Editing a nanobody against a DUF4468 protein

The target is a DUF4468 domain-containing protein from Bacteroidota. The site combines helical surface, including residues 148 to 157, with loops at residues 19 to 25 and 160 to 163.

Target sequence: MKKFFYVVLFSFFVSQLHAQTPTLTKGETISYLDKKIKESIGHNWTNNNGTIGKISSASVIQTEKGIKIEFRIDYQRTISYEFNPKLISSVTEYTNGTSSPVNEIRLSLNGNVCIHYNNGQTNSVSYGNLPYLKADADNFQKISKAFNHLKALLAAEDDPFGQ

Starting nanobody: EVQLVESGGGLVQAGESLRLSCAASGSISSFIVMGWYRQPPGKQREGVAAIIGDDKEYYAESVKGRFAISKANAKNTVYLQMNSLRPEDTAVYYCKVSQEFSSYWGQGTQVTVSS

Modelled complex:
Amino acid sequence: MKKFFYVVLFSFFVSQLHAQTPTLTKGETISYLDKKIKESIGHNWTNNNGTIGKISSASVIQTEKGIKIEFRIDYQRTISYEFNPKLISSVTEYTNGTSSPVNEIRLSLNGNVCIHYNNGQTNSVSYGNLPYLKADADNFQKISKAFNHLKALLAAEDDPFGQ
Amino acid sequence: EVQLVESGGGLVQAGESLRLSCAASGSISSFIVMGWYRQPPGKQREGVAAIIGDDKEYYAESVKGRFAISKANAKNTVYLQMNSLRPEDTAVYYCKVSQEFSSYWGQGTQVTVSS
Repeated sequence: MKKFFYVVLFSFFVSQLHAQTPTLTKGETISYLDKKIKESIGHNWTNNNGTIGKISSASVIQTEKGIKIEFRIDYQRTISYEFNPKLISSVTEYTNGTSSPVNEIRLSLNGNVCIHYNNGQTNSVSYGNLPYLKADADNFQKISKAFNHLKALLAAEDDPFGQ
Repeated sequence: EVQLVESGGGLVQAGESLRLSCAASGSISSFIVMGWYRQPPGKQREGVAAIIGDDKEYYAESVKGRFAISKANAKNTVYLQMNSLRPEDTAVYYCKVSQEFSSYWGQGTQVTVSS
């Protein structure tokens, strides 16, 4: 009884810490972003250029370069962005009208450092884009905070004794 | 505002060990980088060891295999275990913690290693 109660209290305490402070590891931050991007599966990805298509799968994974954000569109096309998050210069949003369930985040990067794959074509670009659900009013701030946190972690890994 | 207090410095002979502690006001689990720096007499301050993201440890080449960084989140404390000390390890040792947009330094603790 005492051990079980202690374990329950410890688990609750750890939950409260994660909710109140930016203490996520790199892996936990990537997993959080992976979870958030998967929430858009089943929706049409729409931005100021029109509708890209229906998101049929989504993932964020760690790679040697940094991270890879990957989407499958209409069960056929693949779109991905692979870059080092330390090179993010800004995180901004495009808000769709009330009929769309998603908005879009644009990650601006310092230089053409993103490997952008779009259905057989590979380019170097200075941005990354991803959709997010509008229904959670805090999603832009939460996702933006996660990207800024990941930026800081990867910058520190490159120069552990800087800043 | 975060305050950091180092302790555990002192005078030791070459080959001996010391353990430095850095107690923080507030939770250390909120910091991205926690680290130790040192300033040898007449030299620039240099990095010694760091923990990044609760996960990865980094060391200066001159201390690898001899020094070990660790932390105890429940005690809000970062440690530096210094083994096989050498006279060139003589320095004021500083604790530093960093968040996304800010960092904080301790006042330092003197370590002196005699031959």

Every structure and outcome here comes from computation, not from experiment. Each variant edits the incumbent, the best nanobody so far, and is compared with it. Numbering is sequential along each chain rather than by an antibody scheme, and CDR1 to CDR3 are the nanobody's binding loops.

1. Problem: What does I32K + I52W, in CDR1 and CDR2, do? Solution: It is predicted to weaken binding greatly, so the starting design stays. Binder Ile32 lies against target His149, Ala152 and Leu153, and Ile52 against target Ala156, Glu157 and Pro160. The variant has no reliable pose. A charge on a largely nonpolar patch or a bulky indole could be responsible.

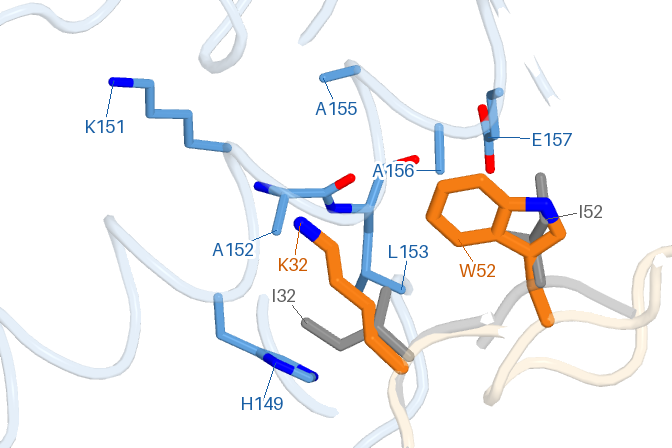
I32K + I52W overlaid on the earlier pose near target His149, Ala152, Leu153 and Glu157, with old side chains gray, new ones orange and target residues blue. These views use one predicted model apiece and draw its polar contacts as dashes; some don't hold up in repeat predictions, and the text doesn't count them.

2. Problem: How does A50G + I52P fare in CDR2? Solution: Computed binding drops sharply, and the model cannot place the nanobody with confidence. Glycine removes the methyl group that binder Ala50 sets against target Phe161, while proline restricts the backbone at 52. Either might unsettle the region. Neither edit is kept.

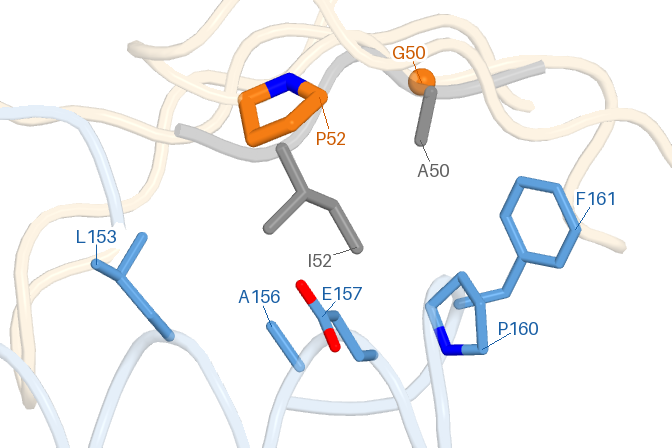
A50G + I52P overlaid on the earlier pose near target Ala156, Glu157, Pro160 and Phe161.

3. Problem: What follows from S30D + K56P + Y59I, across CDR1 and CDR2? Solution: Predicted affinity falls, and the incumbent stands. Binder Ser30 only grazes target Thr21 and Thr23, as Tyr59 does target Phe161. Binder Lys56 sits near the like charge of target Lys26, but any relief from removing it may be outweighed by proline's rigidity or the other edits. With no dependable pose, the cause stays open.

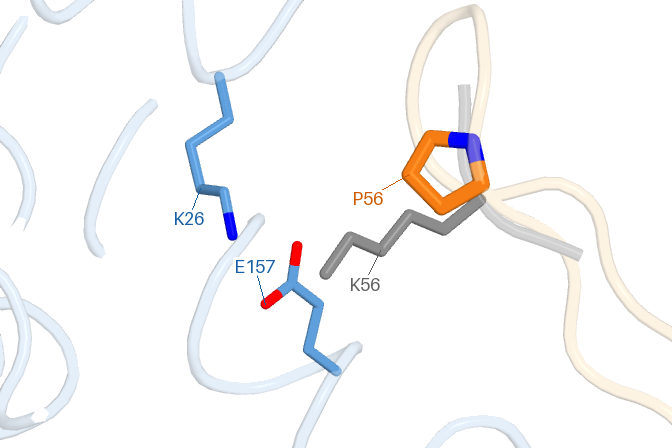
K56P overlaid on the earlier pose near target Lys26 and Glu157.

4. Problem: What happens with G53V, in CDR2? Solution: It is predicted to strengthen binding and becomes the incumbent. Glycine hardly reaches target Thr25 and Leu153, whereas valine rests on target Thr23. Binder Asp54 now meets target Thr25, though it also nears the like-charged Glu157, and binder Ile52 leaves target Ala156 and Pro160. Valine probably fills spare room and shifts the loop.

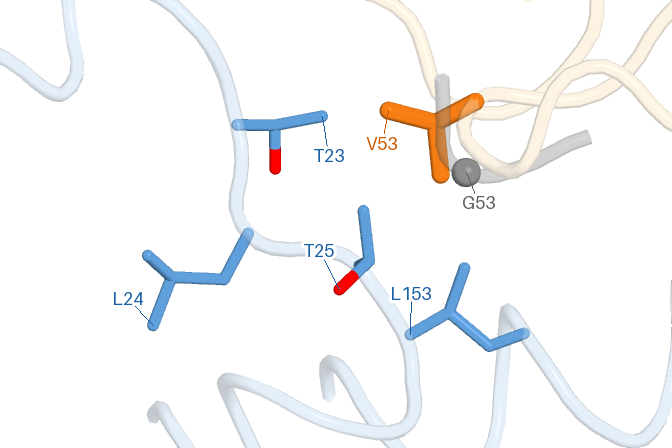
G53V with target Thr23, Leu24, Thr25 and Leu153.

5. Problem: How does V33I + Y58F, in CDR1 and CDR2, compare? Solution: Computed binding goes up, and both edits carry forward. Binder Val33 only brushes target Ala156 and Pro160, but the longer isoleucine sits against Pro160, which the ring at 58 still touches. Binder Ser27 also gains contact with target Gln20, and binder Glu100 with target Ala152. Fuller nonpolar cover of the proline is a plausible explanation.

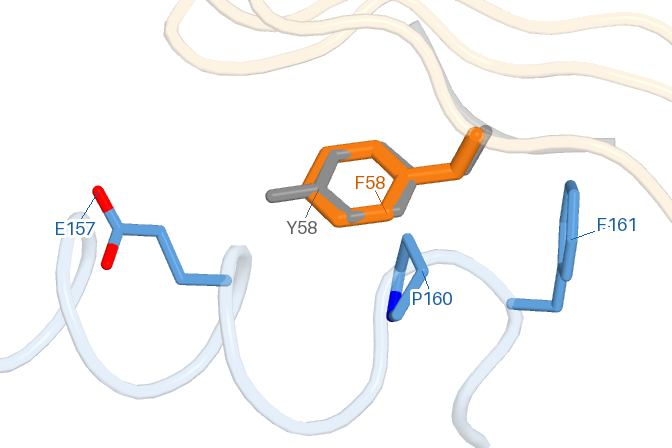
Y58F with target Glu157, Pro160 and Phe161.

6. Problem: What does S98K do in CDR3? Solution: Predicted affinity is about unchanged, so the incumbent remains. Serine has no lasting target contact, while lysine hydrogen-bonds to the backbone of target Gln163. Binder Ser27 and Glu100 lose their contacts with target Gln20 and Ala152, perhaps offsetting the new bond.

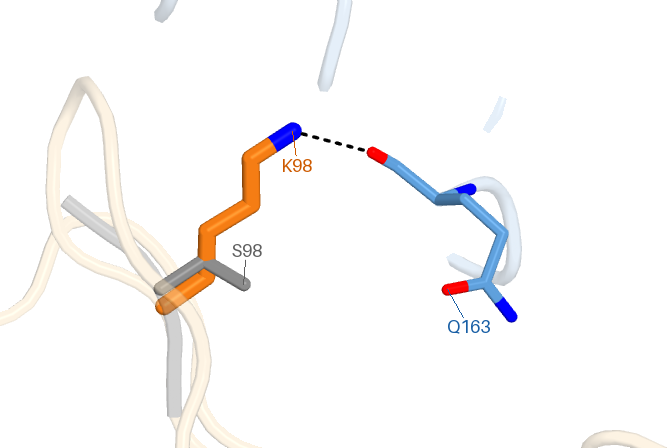
S98K with target Gln163.

7. Problem: And S98K + S102T, both in CDR3? Solution: The pair is predicted to be harmless, but is not adopted. Binder Lys98 again reaches the backbone of target Gln163, and binder Glu100 again loses target Ala152. Neither serine nor threonine at 102 engages the target steadily.

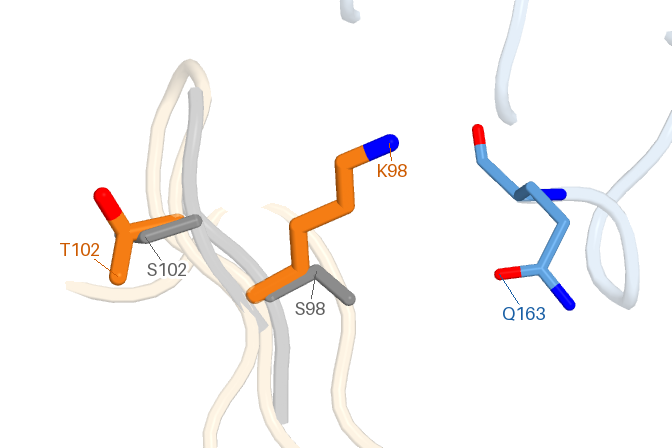
S98K + S102T with target Gln163.

8. Problem: What comes of F31L + A50R + I52L, in CDR1 and CDR2? Solution: It is predicted to impair binding severely and is dropped. In the incumbent, binder Phe31 skims target Thr23, Ala50 touches target Phe161, and Ile52 touches target Glu157. No trustworthy pose emerges for the variant. A long, charged arginine beside the Phe161 ring is a suspect, although the other edits may contribute.

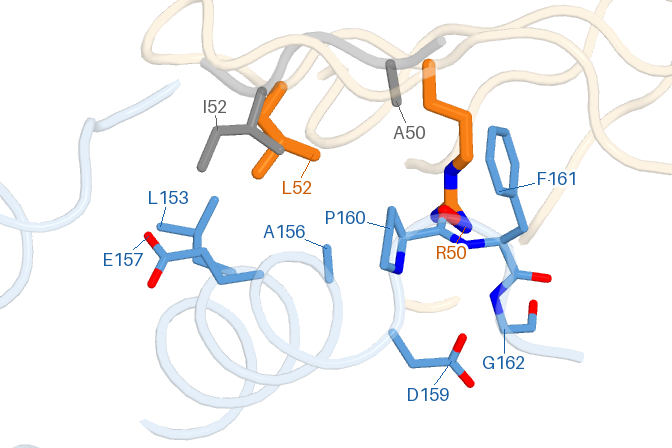
A50R + I52L overlaid on the earlier pose near target Glu157, Pro160 and Phe161.

9. Problem: Does E100D, in CDR3, make a difference? Solution: Computed binding holds level, and glutamate stays. The shorter acid still touches and hydrogen-bonds to target His149. It loses target Ala152, which binder Ile32 picks up, and binder Ser27 leaves target Gln20. The histidine apparently accepts a carboxylate at either length.

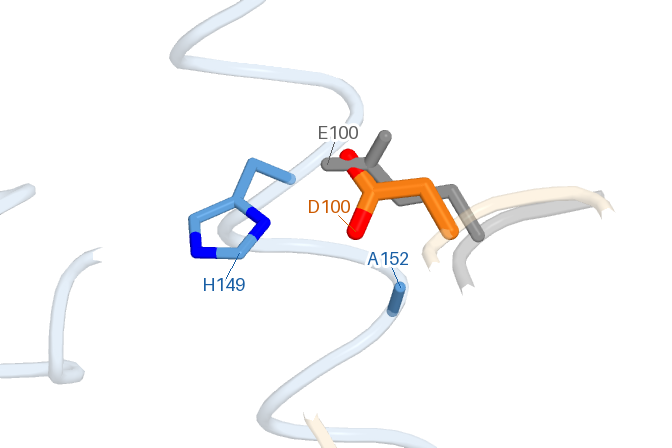
E100D with target His149 and Ala152.

10. Problem: How does I52T + S98K + Q99G, in CDR2 and CDR3, perform? Solution: Predicted affinity rises, making this the incumbent. Threonine at 52 has only a faint contact with target Glu157, where isoleucine pressed against it, and binder Lys56 now forms a salt bridge with that glutamate. Binder Lys98 bonds to the backbone of target Gln163, while position 99 has no steady contact before or after. S98K alone was neutral, so the gain probably involves the other edits, perhaps with the smaller threonine making room for Lys56.

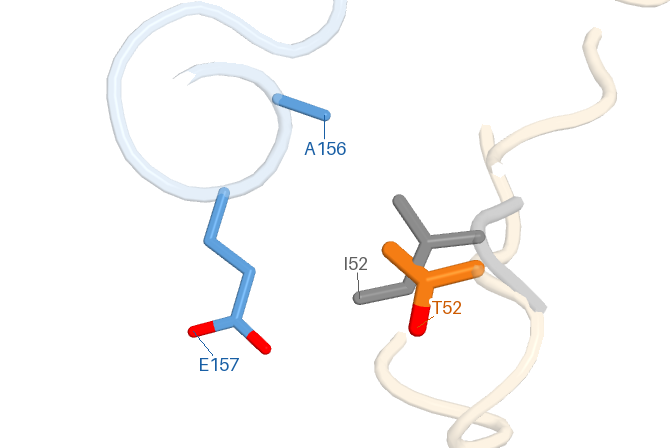
I52T with target Ala156 and Glu157.

11. Problem: What is the effect of F101D, in CDR3? Solution: It is predicted to leave binding about the same, and is not kept. Neither the ring nor the acid holds a target contact, which likely explains why such a large chemical change matters so little.

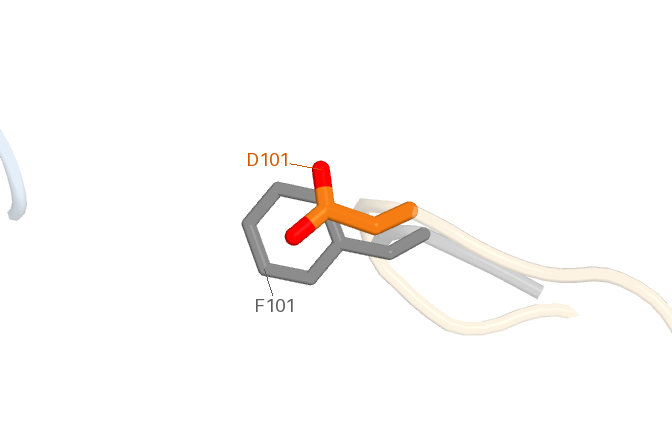
F101D, with no target residue close enough to draw.

12. Problem: What about S103A, further along CDR3? Solution: Predicted affinity stays level, as the incumbent keeps its place. Serine's hydroxyl has no regular partner on the target, and alanine finds none either.

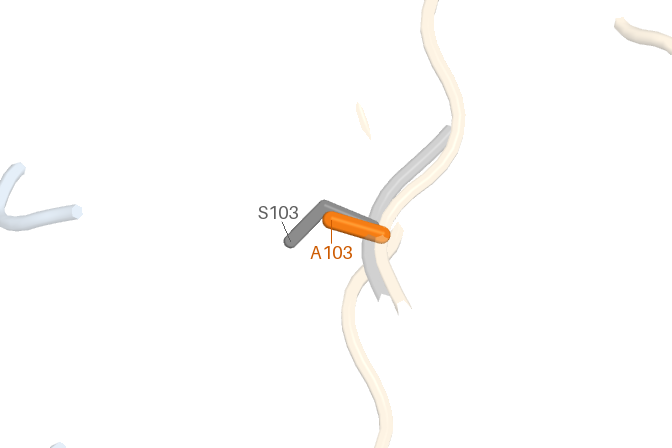
S103A, with no target residue within drawing range.

13. Problem: How do the CDR3 edits F101D + S102T behave together? Solution: Computed binding is essentially unchanged, so neither carries forward. Both positions remain without steady target contacts. A backbone hydrogen bond to target Thr23 passes from binder Ser29 to Phe31, and binder Val53 gains target Leu153, with no evident net benefit.

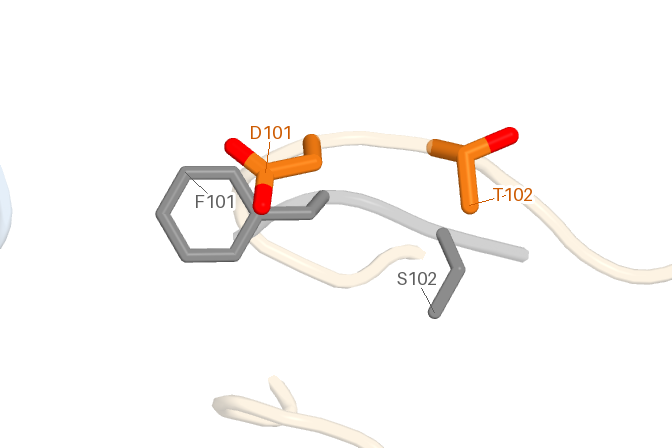
F101D + S102T, with no target residue near enough to show.

14. Problem: What does E57I do in CDR2? Solution: It is predicted to be neutral, and the incumbent stays. Although its neighbors Lys56 and Phe58 touch the target, binder position 57 makes no consistent contact as either an acid or a nonpolar residue.

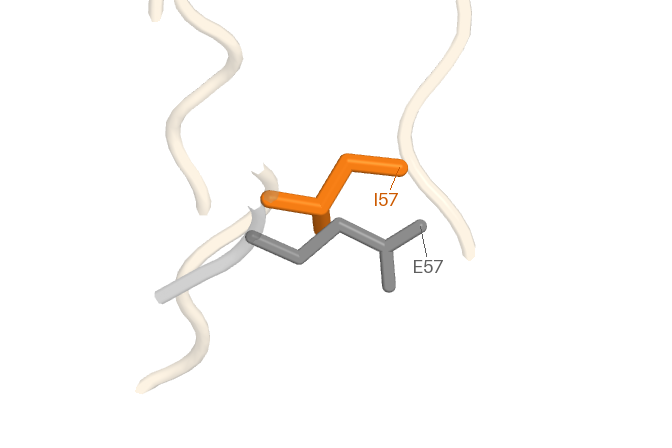
E57I, with no target residue close enough to appear.

15. Problem: Where does A50P + D54G, in CDR2, lead? Solution: It is predicted to weaken binding and is discarded. Binder Asp54 lies against target Thr25 and Lys26 and hydrogen-bonds to the Lys26 backbone, whereas glycine merely grazes Thr25. Proline at 50 keeps target Phe161 and adds Pro160, and binder Phe58 gains Phe161. However, binder Tyr37 no longer lies against Phe161, Lys56 loses its packing with target Glu157, and Lys98 loses its bond to target Gln163. The losses appear to outweigh the gains, though neither edit is tested alone.

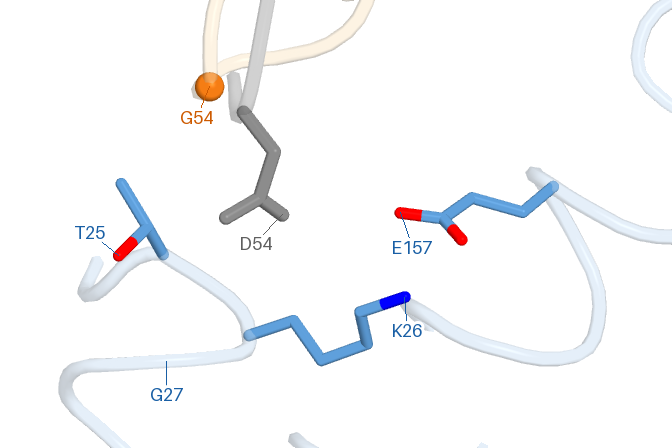
D54G with target Thr25, Lys26, Gly27 and Glu157.

16. Problem: What results from F31L + I33V, in CDR1? Solution: Computed binding goes down, leaving the incumbent in place. Binder Leu31 makes a backbone hydrogen bond to target Thr23, which Phe31 only skims, but binder Ser29 loses its own. Valine at 33 scarcely reaches target Ala156 and Pro160, both of which isoleucine covers. That fits variant 5 and suggests the extra carbon matters, although neither variant isolates it.

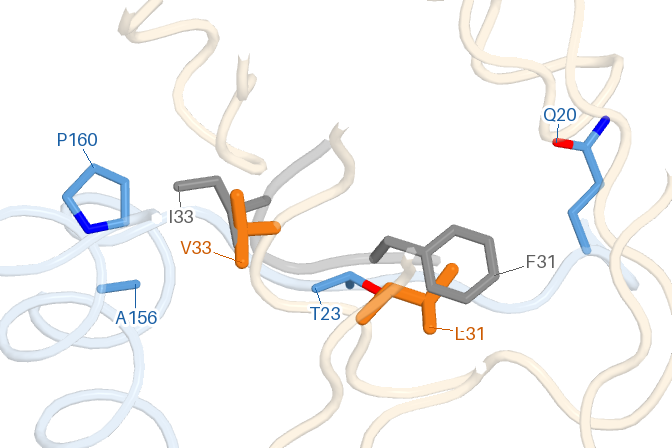
F31L + I33V with target Gln20, Thr23, Ala156 and Pro160.

17. Problem: What does F58Y, restoring the original CDR2 residue, do? Solution: Predicted affinity is much the same, so phenylalanine stays. Either ring touches target Pro160, with tyrosine trading target Glu157 for Phe161. The hydroxyl seems unimportant, which points toward V33I as the likelier source of the gain in variant 5.

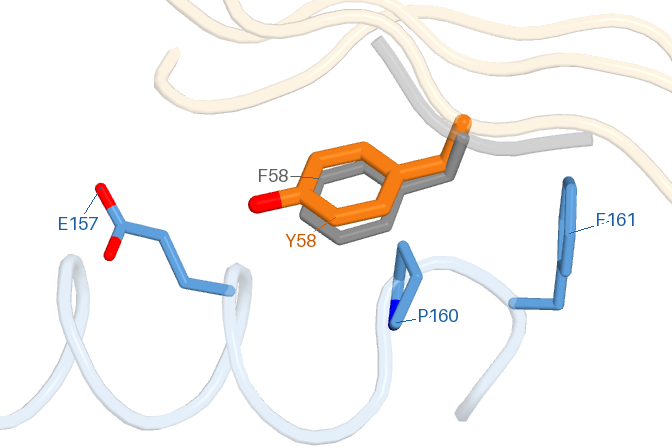
F58Y with target Glu157, Pro160 and Phe161.

The best design overall is variant 10, carrying V33I + I52T + G53V + Y58F + S98K + Q99G. Its interface is confidently modelled, and it is predicted to bind far better than the start.

Final nanobody: EVQLVESGGGLVQAGESLRLSCAASGSISSFIIMGWYRQPPGKQREGVAAITVDDKEFYAESVKGRFAISKANAKNTVYLQMNSLRPEDTAVYYCKVKGEFSSYWGQGTQVTVSS

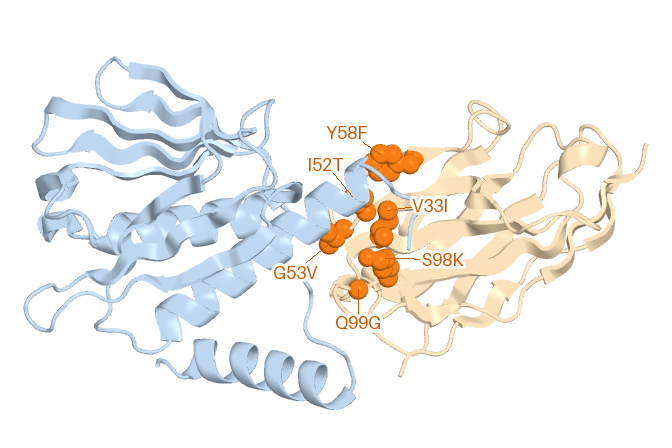
The final complex, with the target pale blue, the binder pale orange and side chains that differ from the start as orange spheres.

The predictions favor a nonpolar center: binder Ile32 on target Ala152 and Leu153, Ile33 on target Ala156 and Pro160, either aromatic ring at 58 on Pro160, and Ala50 with framework Tyr37 on target Phe161. Binder Val53, the only edit helpful by itself in these calculations, covers target Thr23 and Thr25.

Around that center, they favor polar partners. Binder Ser29 and Asp54 bond to the backbone of target Thr23 and Lys26, and binder Lys56 pairs with target Glu157 alongside a small Thr52. Either acid at 100 suits target His149. Binder Tyr37, Lys96 and Lys98 bond to the backbone of target Phe161, Gly162 and Gln163, respectively, though Lys98 alone brings no computed gain.

The edits tried at binder positions 57 and 101 to 103 change little. The predictions argue against replacing Ala50, putting a charge at 32 or tryptophan at 52, adding prolines to CDR2, and trimming Ile33 or Asp54, with the caution that each of these appears only in combination with other edits.